Designing a minibinder against a Sphingomonas DUF6916 protein

The target is a DUF6916 domain-containing protein from an unclassified Sphingomonas.

Target sequence: MIDTLTADSFEPHLNTPFAINVEGQEEVLTLVEIERYKASGDNRAPFALTFHGSLTDAMYESQMLPLDHGDMGRLDIFVSPFGRNADGTYRYHAVFN

Starting binder sequence: QLLWDPKKLSKEDAIKDVKKYVRHIKKVPPNFRDVYKKRLEEKKEMFKLSEDEYEEIIKELDQ

The two are predicted to dock like this:
Amino acid sequence: MIDTLTADSFEPHLNTPFAINVEGQEEVLTLVEIERYKASGDNRAPFALTFHGSLTDAMYESQMLPLDHGDMGRLDIFVSPFGRNADGTYRYHAVFN
Amino acid sequence: QLLWDPKKLSKEDAIKDVKKYVRHIKKVPPNFRDVYKKRLEEKKEMFKLSEDEYEEIIKELDQ
């Protein structure tokens, strides 16, 4: 099955929660930013997402995470930590190309 | 292993994690390099990587 998600697919869901779909995990990743890049050739235009986590004493390592979103359903997204917010939660970067 | 305790994170594990990110993003055309370099600089700060460690990772992205 070909993944047809684009930056426009995520645009309506800014500031909404993407729940970690792993048993025993209570964390939610909130989508806070979408960055768009110019396409190369016939490929889908690349884009990147920034998520804010909700935990303050733990950070996800770079990995493919299964996420559930109320409107988009189940998504497998590679996320990578890159910063810590003032409130102690972490920021995560995901790239789609 | 989904989660790290940030207080227990070793430098070696941090470096491995940033390299995993670099390998993931190497599929992106080179004209996006400045955007990813910003995120890599933020990772350097967060993980407290040395300049030598950071430059090695950056060189890998350029190949």

All structures and effects of mutations here are inferred from computational predictions, not measured.

Does L3R, in the binder's N-terminal loop, disrupt association with the target?

Result: No, predicted association is promoted, and this candidate becomes the best design so far. The leucine lies against target L55, A58 and Y60. Arginine gives up L55 but keeps the others and adds hydrogen bonds to target Q25 and Y60. Its long stem and polar tip probably suit a site that offers both packing and hydrogen bonding.

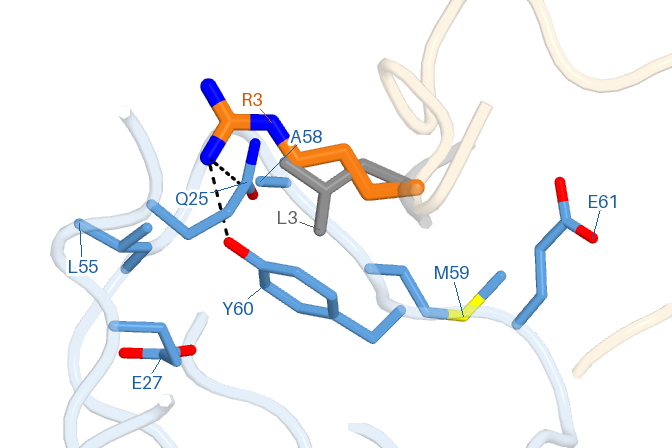
L3R near target Q25, A58 and Y60, with the old side chain gray, the new one orange and target residues blue. Throughout, dashed lines are the polar contacts of just the one model drawn; the text follows the consensus of the predictions, so the two can differ.

Does adding Q1S+K20R+F32L sacrifice binding strength?

Result: No, predicted strength improves, and all three mutations are carried forward. In the loop between the binder's helices, L32 keeps the phenylalanine's contacts with target Y37 and P46 and adds N97. In helix 1, R20 rests against target S62 without the lysine's hydrogen bond there or its salt bridge to E61. Binder position 1 only grazes the target either way. No single mutation can take the credit.

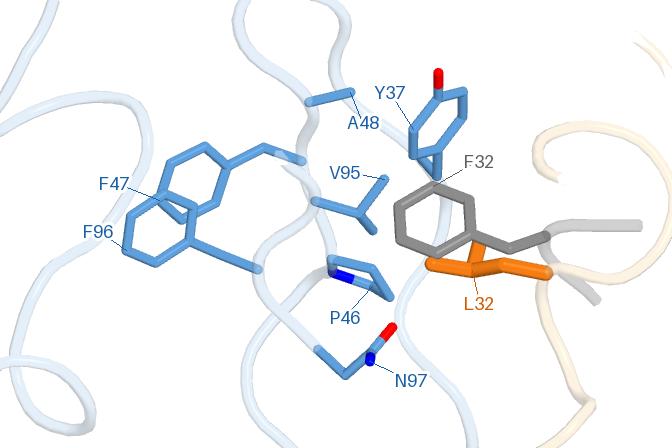
F32L beside target Y37, P46 and N97.

Following Y36A in helix 2, how does the binder compare with the best design so far?

Result: It is predicted to bind comparably, and the mutation is not kept. The tyrosine sits against target V95, whereas alanine has no lasting contact. Since removing the ring costs so little, that contact appears dispensable.

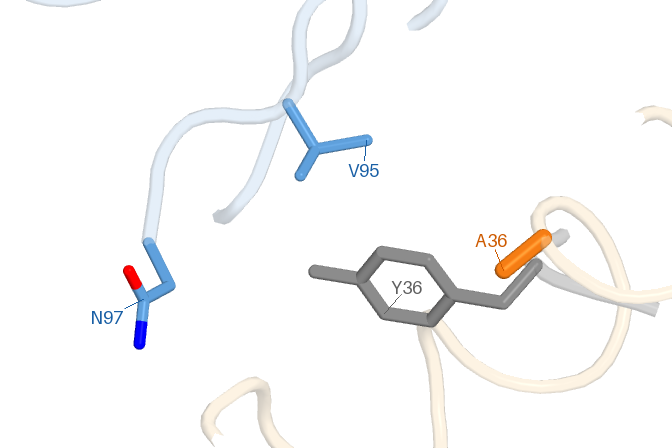
Y36A near target V95 and N97.

Does R39I+M46N, both in helix 2, disrupt association?

Result: Yes, modelled association is severely disrupted. Isoleucine touches target F82 and H93, as arginine does. Binder M46, however, nestles among target P81, F82, G83 and Y90, and asparagine retains only G83. A short polar side chain plausibly fills this largely nonpolar patch poorly, although the pair does not isolate that effect.

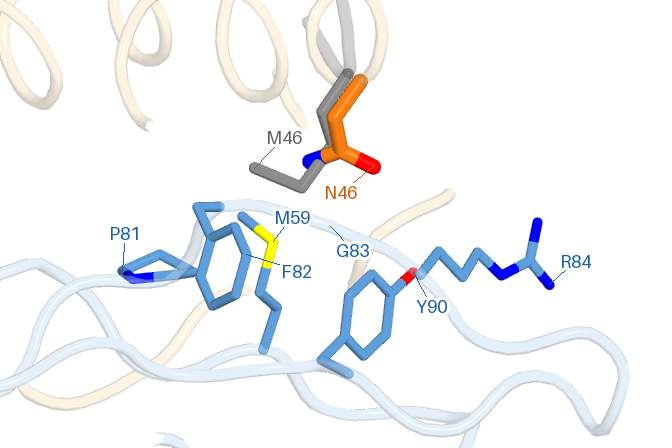
M46N among target P81, F82, G83 and Y90.

Does L2R+R39I+K43I sacrifice binding strength?

Result: Yes, a great deal of predicted strength is lost. In the N-terminal loop, R2 keeps the hydrogen bonds its backbone makes to target E61 and Q63 but loses the leucine's packing against Q25, Y60 and Q63. In helix 2, I43 still meets target F82 but cannot form the lysine's hydrogen bonds to S62, S80 and the P81 backbone. Either loss could matter, while binder position 39 keeps its partners.

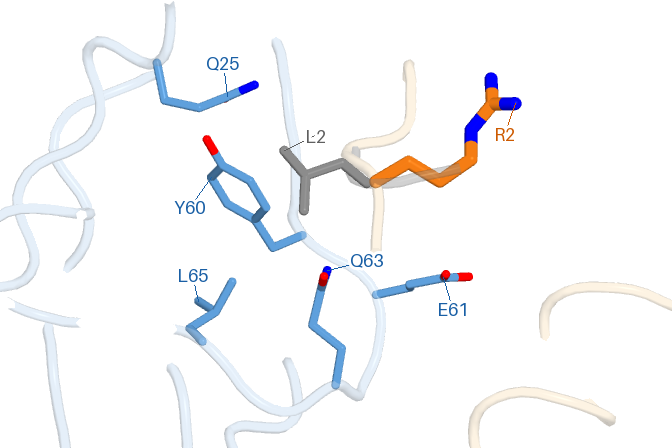
L2R near target Q25, Y60, E61 and Q63.

Following S1V+R39T+E42I, how does binding compare with the best design so far?

Result: It is computed to be much weaker. At the binder's N-terminus, valine settles against target V22, Q25, Y60 and L65, while binder L2 loses its packing with Q25, Y60 and Q63. The valine may be displacing its neighbour. In helix 2, both new residues still touch target F82, and T39 gains a hydrogen bond to H93, so the contacts show no obvious penalty there.

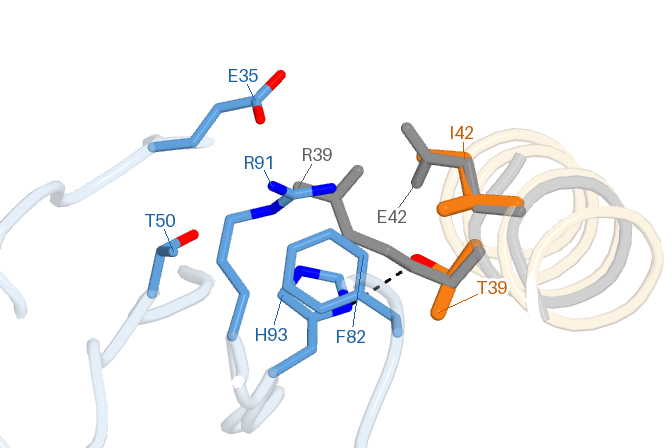
R39T+E42I beside target F82 and H93.

Does Y36F+R39K, both in helix 2, disrupt association?

Result: No, predicted association is essentially unaffected, and the best design so far stands. Phenylalanine covers target V95 as tyrosine does, and lysine lies along target F82 and H93 as arginine does. Preserving the ring and the positive charge leaves these contacts intact but offers no evident gain.

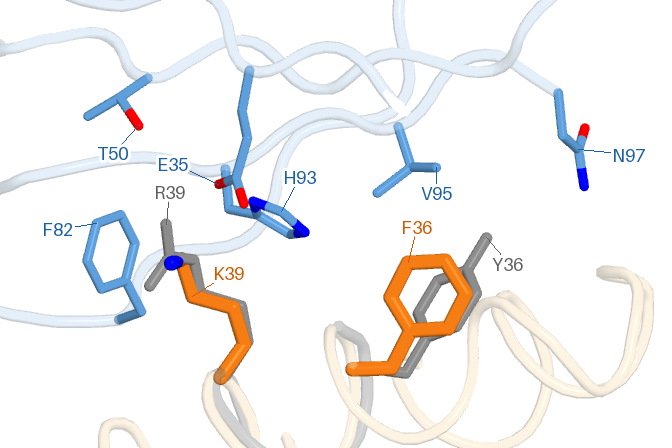
Y36F+R39K near target F82, H93 and V95.

Does D17I+H24M+V28I, all in helix 1, sacrifice binding strength?

Result: Yes, predicted strength falls sharply. The candidate cannot be placed reliably on the target, so its contacts are unknown. Beforehand, binder D17 hydrogen-bonds to the side chain and backbone of target S62, H24 touches target F78, and V28 touches target N97. An isoleucine side chain cannot replace the aspartate's bonds, which is one possible cause.

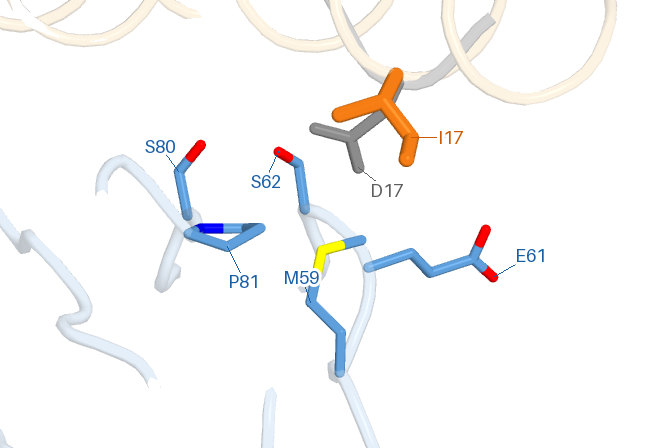
D17I near target E61 and S62, with the variant laid onto the earlier design's pose.

Following D5E in the N-terminal loop, how does the binder compare with the best design so far?

Result: It is expected to bind worse. Aspartate only skims target D57, and glutamate only skims M59, but the surrounding loop rearranges. Binder L2 loses target Q25, Y60 and its backbone bond to E61, while binder K7 pairs with the backbone of target M59. Even a residue with little direct contact seems able to influence how its neighbours line up.

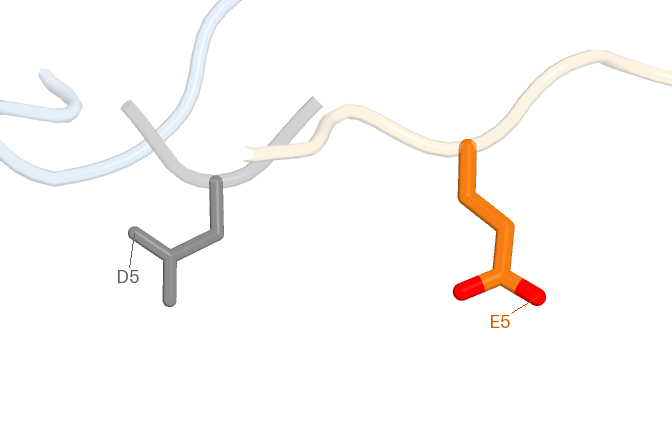
D5E, with the old binder laid onto the new pose and no target residue close enough to draw.

Does R3I+R39Q disrupt association?

Result: Yes, association is disrupted in the prediction. In the N-terminal loop, isoleucine stays against target A58 and Y60 but lacks the arginine's hydrogen bond to Y60, and binder L2 again loses packing with target Q25 and Y60. In helix 2, Q39 keeps its partners and adds a hydrogen bond to target H93. The loop therefore looks the likelier source of the loss.

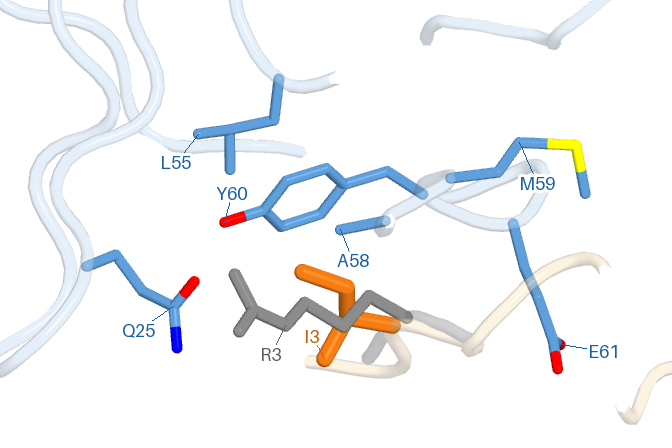
R3I beside target A58 and Y60.

Does W4F+P29A sacrifice binding strength?

Result: No, modelled strength improves, and this candidate becomes the best design so far. In the N-terminal loop, F4 keeps the tryptophan's backbone bond to target M59 and its contact with E61, and now also presses against M59. Between the helices, A29 touches target N97 as proline does, and neighbouring V28 gains a backbone hydrogen bond to N97. A better-fitting ring or a freer backbone could each explain the gain.

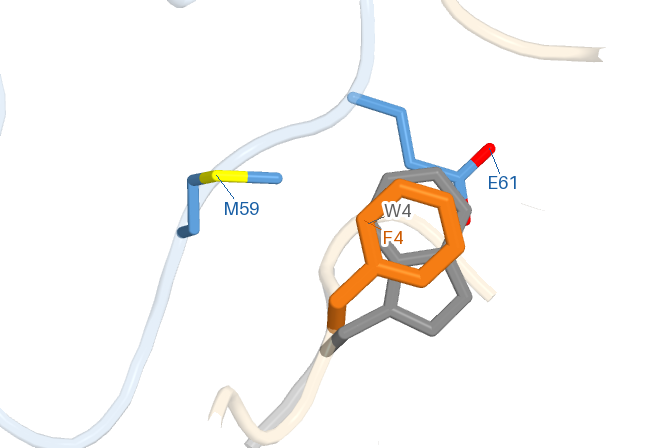
W4F beside target M59 and E61.

Following D5N+P6W in the N-terminal loop, how does binding compare with the best design so far?

Result: It is predicted to be weaker. Binder P6 fits against target D57, A58 and Y90. Tryptophan keeps Y90 but trades the others for M59, and N5 has no stable contact. Binder R3 also loses its hydrogen bond to target Y60, and binder M46 loses target Y90, suggesting that the bulky ring may unsettle nearby contacts.

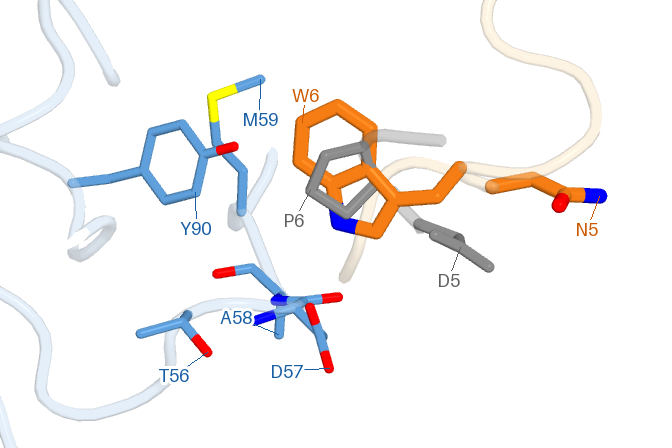
D5N+P6W near target D57, A58, M59 and Y90.

Does R3I on its own disrupt association?

Result: Yes, predicted association is badly disrupted. The arginine's packing with target A58 and Y60 and its hydrogen bond to Y60 disappear. The loop appears to slip by one residue: I3 now pairs with the backbone of target M59, and binder S1 takes over L2's bonds to target E61 and Q63. Arginine probably helps hold this loop in place, which also fits the earlier R3I+R39Q candidate.

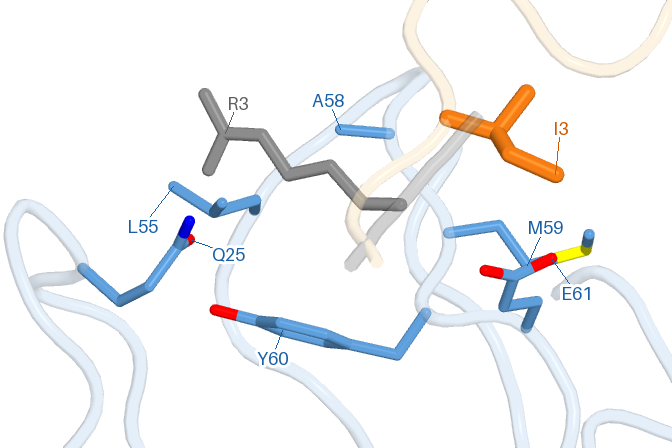
R3I near target A58, M59, Y60 and E61.

Does K43R in helix 2 sacrifice binding strength?

Result: Yes, computed strength drops. Like lysine, arginine hydrogen-bonds to target S80 and the P81 backbone and touches F82, so its own contacts do not explain the outcome. Elsewhere, binder Y21 and L32 lose packing with target H93 and Y37 respectively, perhaps because the larger tip nudges the binder's position.

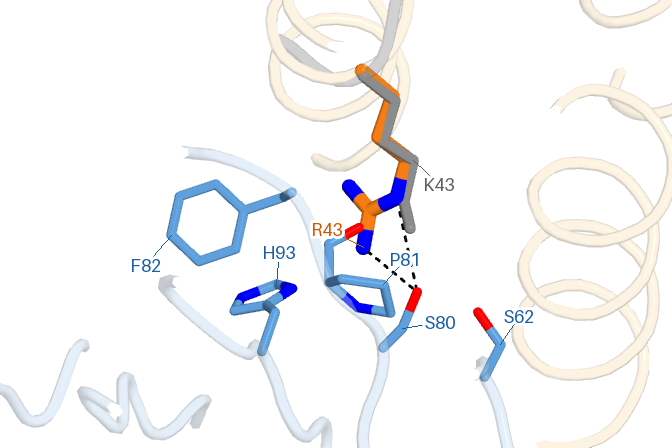
K43R beside target S80, P81 and F82.

Following R39L in helix 2, how does the binder compare with the best design so far?

Result: It is modelled to bind about as well, and arginine stays. Leucine preserves the packing against target F82 and H93 while losing the hydrogen bond to H93. Neither the charge nor that bond seems essential. This casts suspicion on the companion mutations in earlier weakened candidates that changed position 39, though isoleucine, threonine and glutamine are never tested there alone.

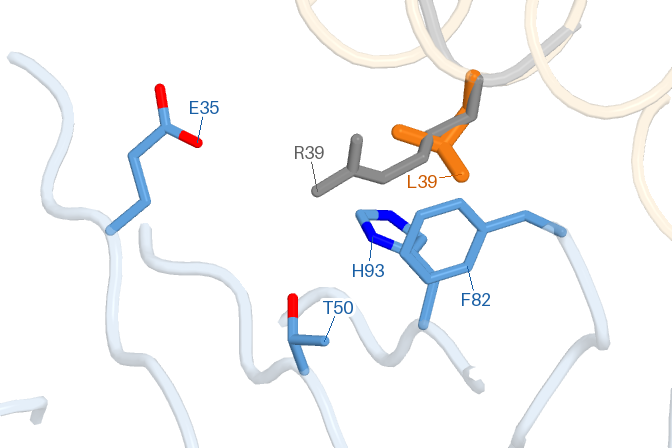
R39L near target E35, F82 and H93.

Does V35F+E42W, both in helix 2, disrupt association?

Result: Yes, predicted association suffers greatly. Valine touches only target Y37, whereas phenylalanine also reaches A48, H93 and V95. Tryptophan meets target F82 as glutamate does. Meanwhile, binder D17 and M46 lose packing with target E61 and Y90 respectively. The large rings may keep the helix from seating well, a reminder that broader contact need not mean a better fit.

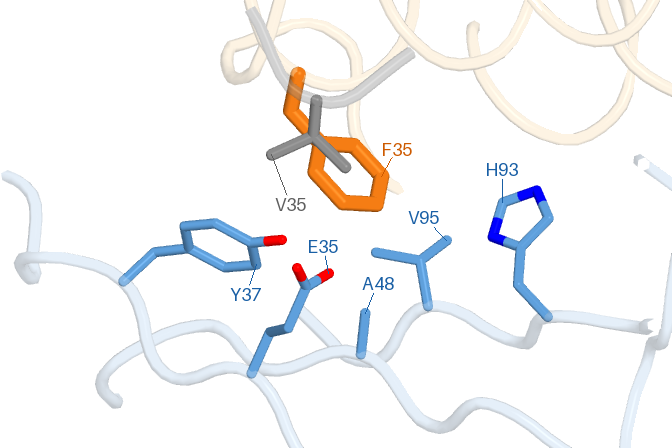
V35F among target Y37, A48, H93 and V95.

Does F4E+N31D+M46F sacrifice binding strength?

Result: Yes, expected strength is far lower. In the N-terminal loop, E4 keeps the backbone bond to target M59 but loses the ring's packing there and brings a negative charge close to target E61. Between the helices, D31 loses the asparagine's hydrogen bond to target N97. In helix 2, F46 occupies the methionine's patch but exchanges target P81 for R84. Charge repulsion is a plausible contributor, but the effects cannot be separated.

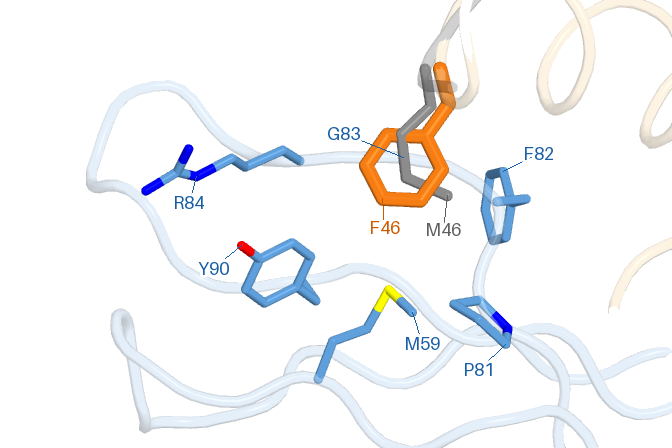
M46F among target M59, P81, F82, R84 and Y90.

The best design overall carries Q1S+L3R+W4F+K20R+P29A+F32L. It is predicted to bind far better than the starting binder, with a confidently modelled interface.

Final binder sequence: SLRFDPKKLSKEDAIKDVKRYVRHIKKVAPNLRDVYKKRLEEKKEMFKLSEDEYEEIIKELDQ

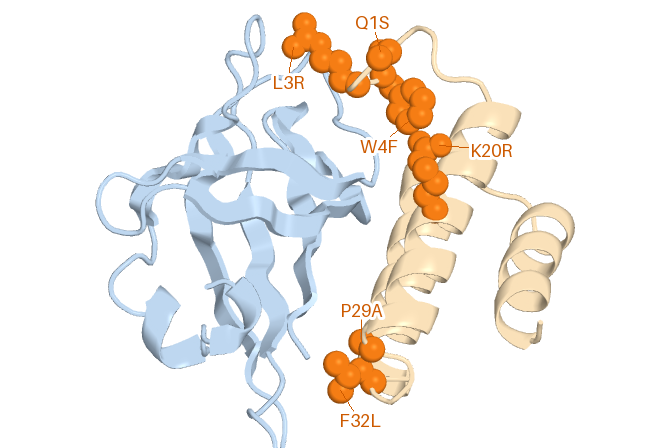
The final complex, with the target pale blue, the binder pale orange and side chains that differ from the start as orange spheres.

Against this target, the predictions favor an N-terminal loop whose backbone hydrogen-bonds to target M59, E61 and Q63. Its preferred side chains are leucine at binder position 2 for packing, arginine at 3 to both touch and hydrogen-bond to target Y60, an aromatic ring at 4, aspartate at 5 and compact proline at 6. Arginine at 3 has the clearest support, being the only improvement made by a lone mutation.

On the helices, the favored design combines polar anchors with nonpolar packing. Binder D17 bonds to target S62, binder K43 bonds to target S80 and P81, and binder M46 fills the patch around target F82 and Y90. Between the helices, A29 and N31 meet target N97, and L32 meets target Y37 and P46. Apart from K43, the evidence for these choices comes from combined mutations. Binder position 36 tolerates losing its ring, and position 39 accepts arginine, lysine or leucine.

The predictions argue against changes that shift the N-terminal loop, including R3I and the seemingly mild D5E, and against replacing K43 with arginine. With less certainty, they also disfavor an acid at binder position 4, nonpolar residues at 17 or 43, a short polar residue at 46, and bulky rings at 6, 35 or 42.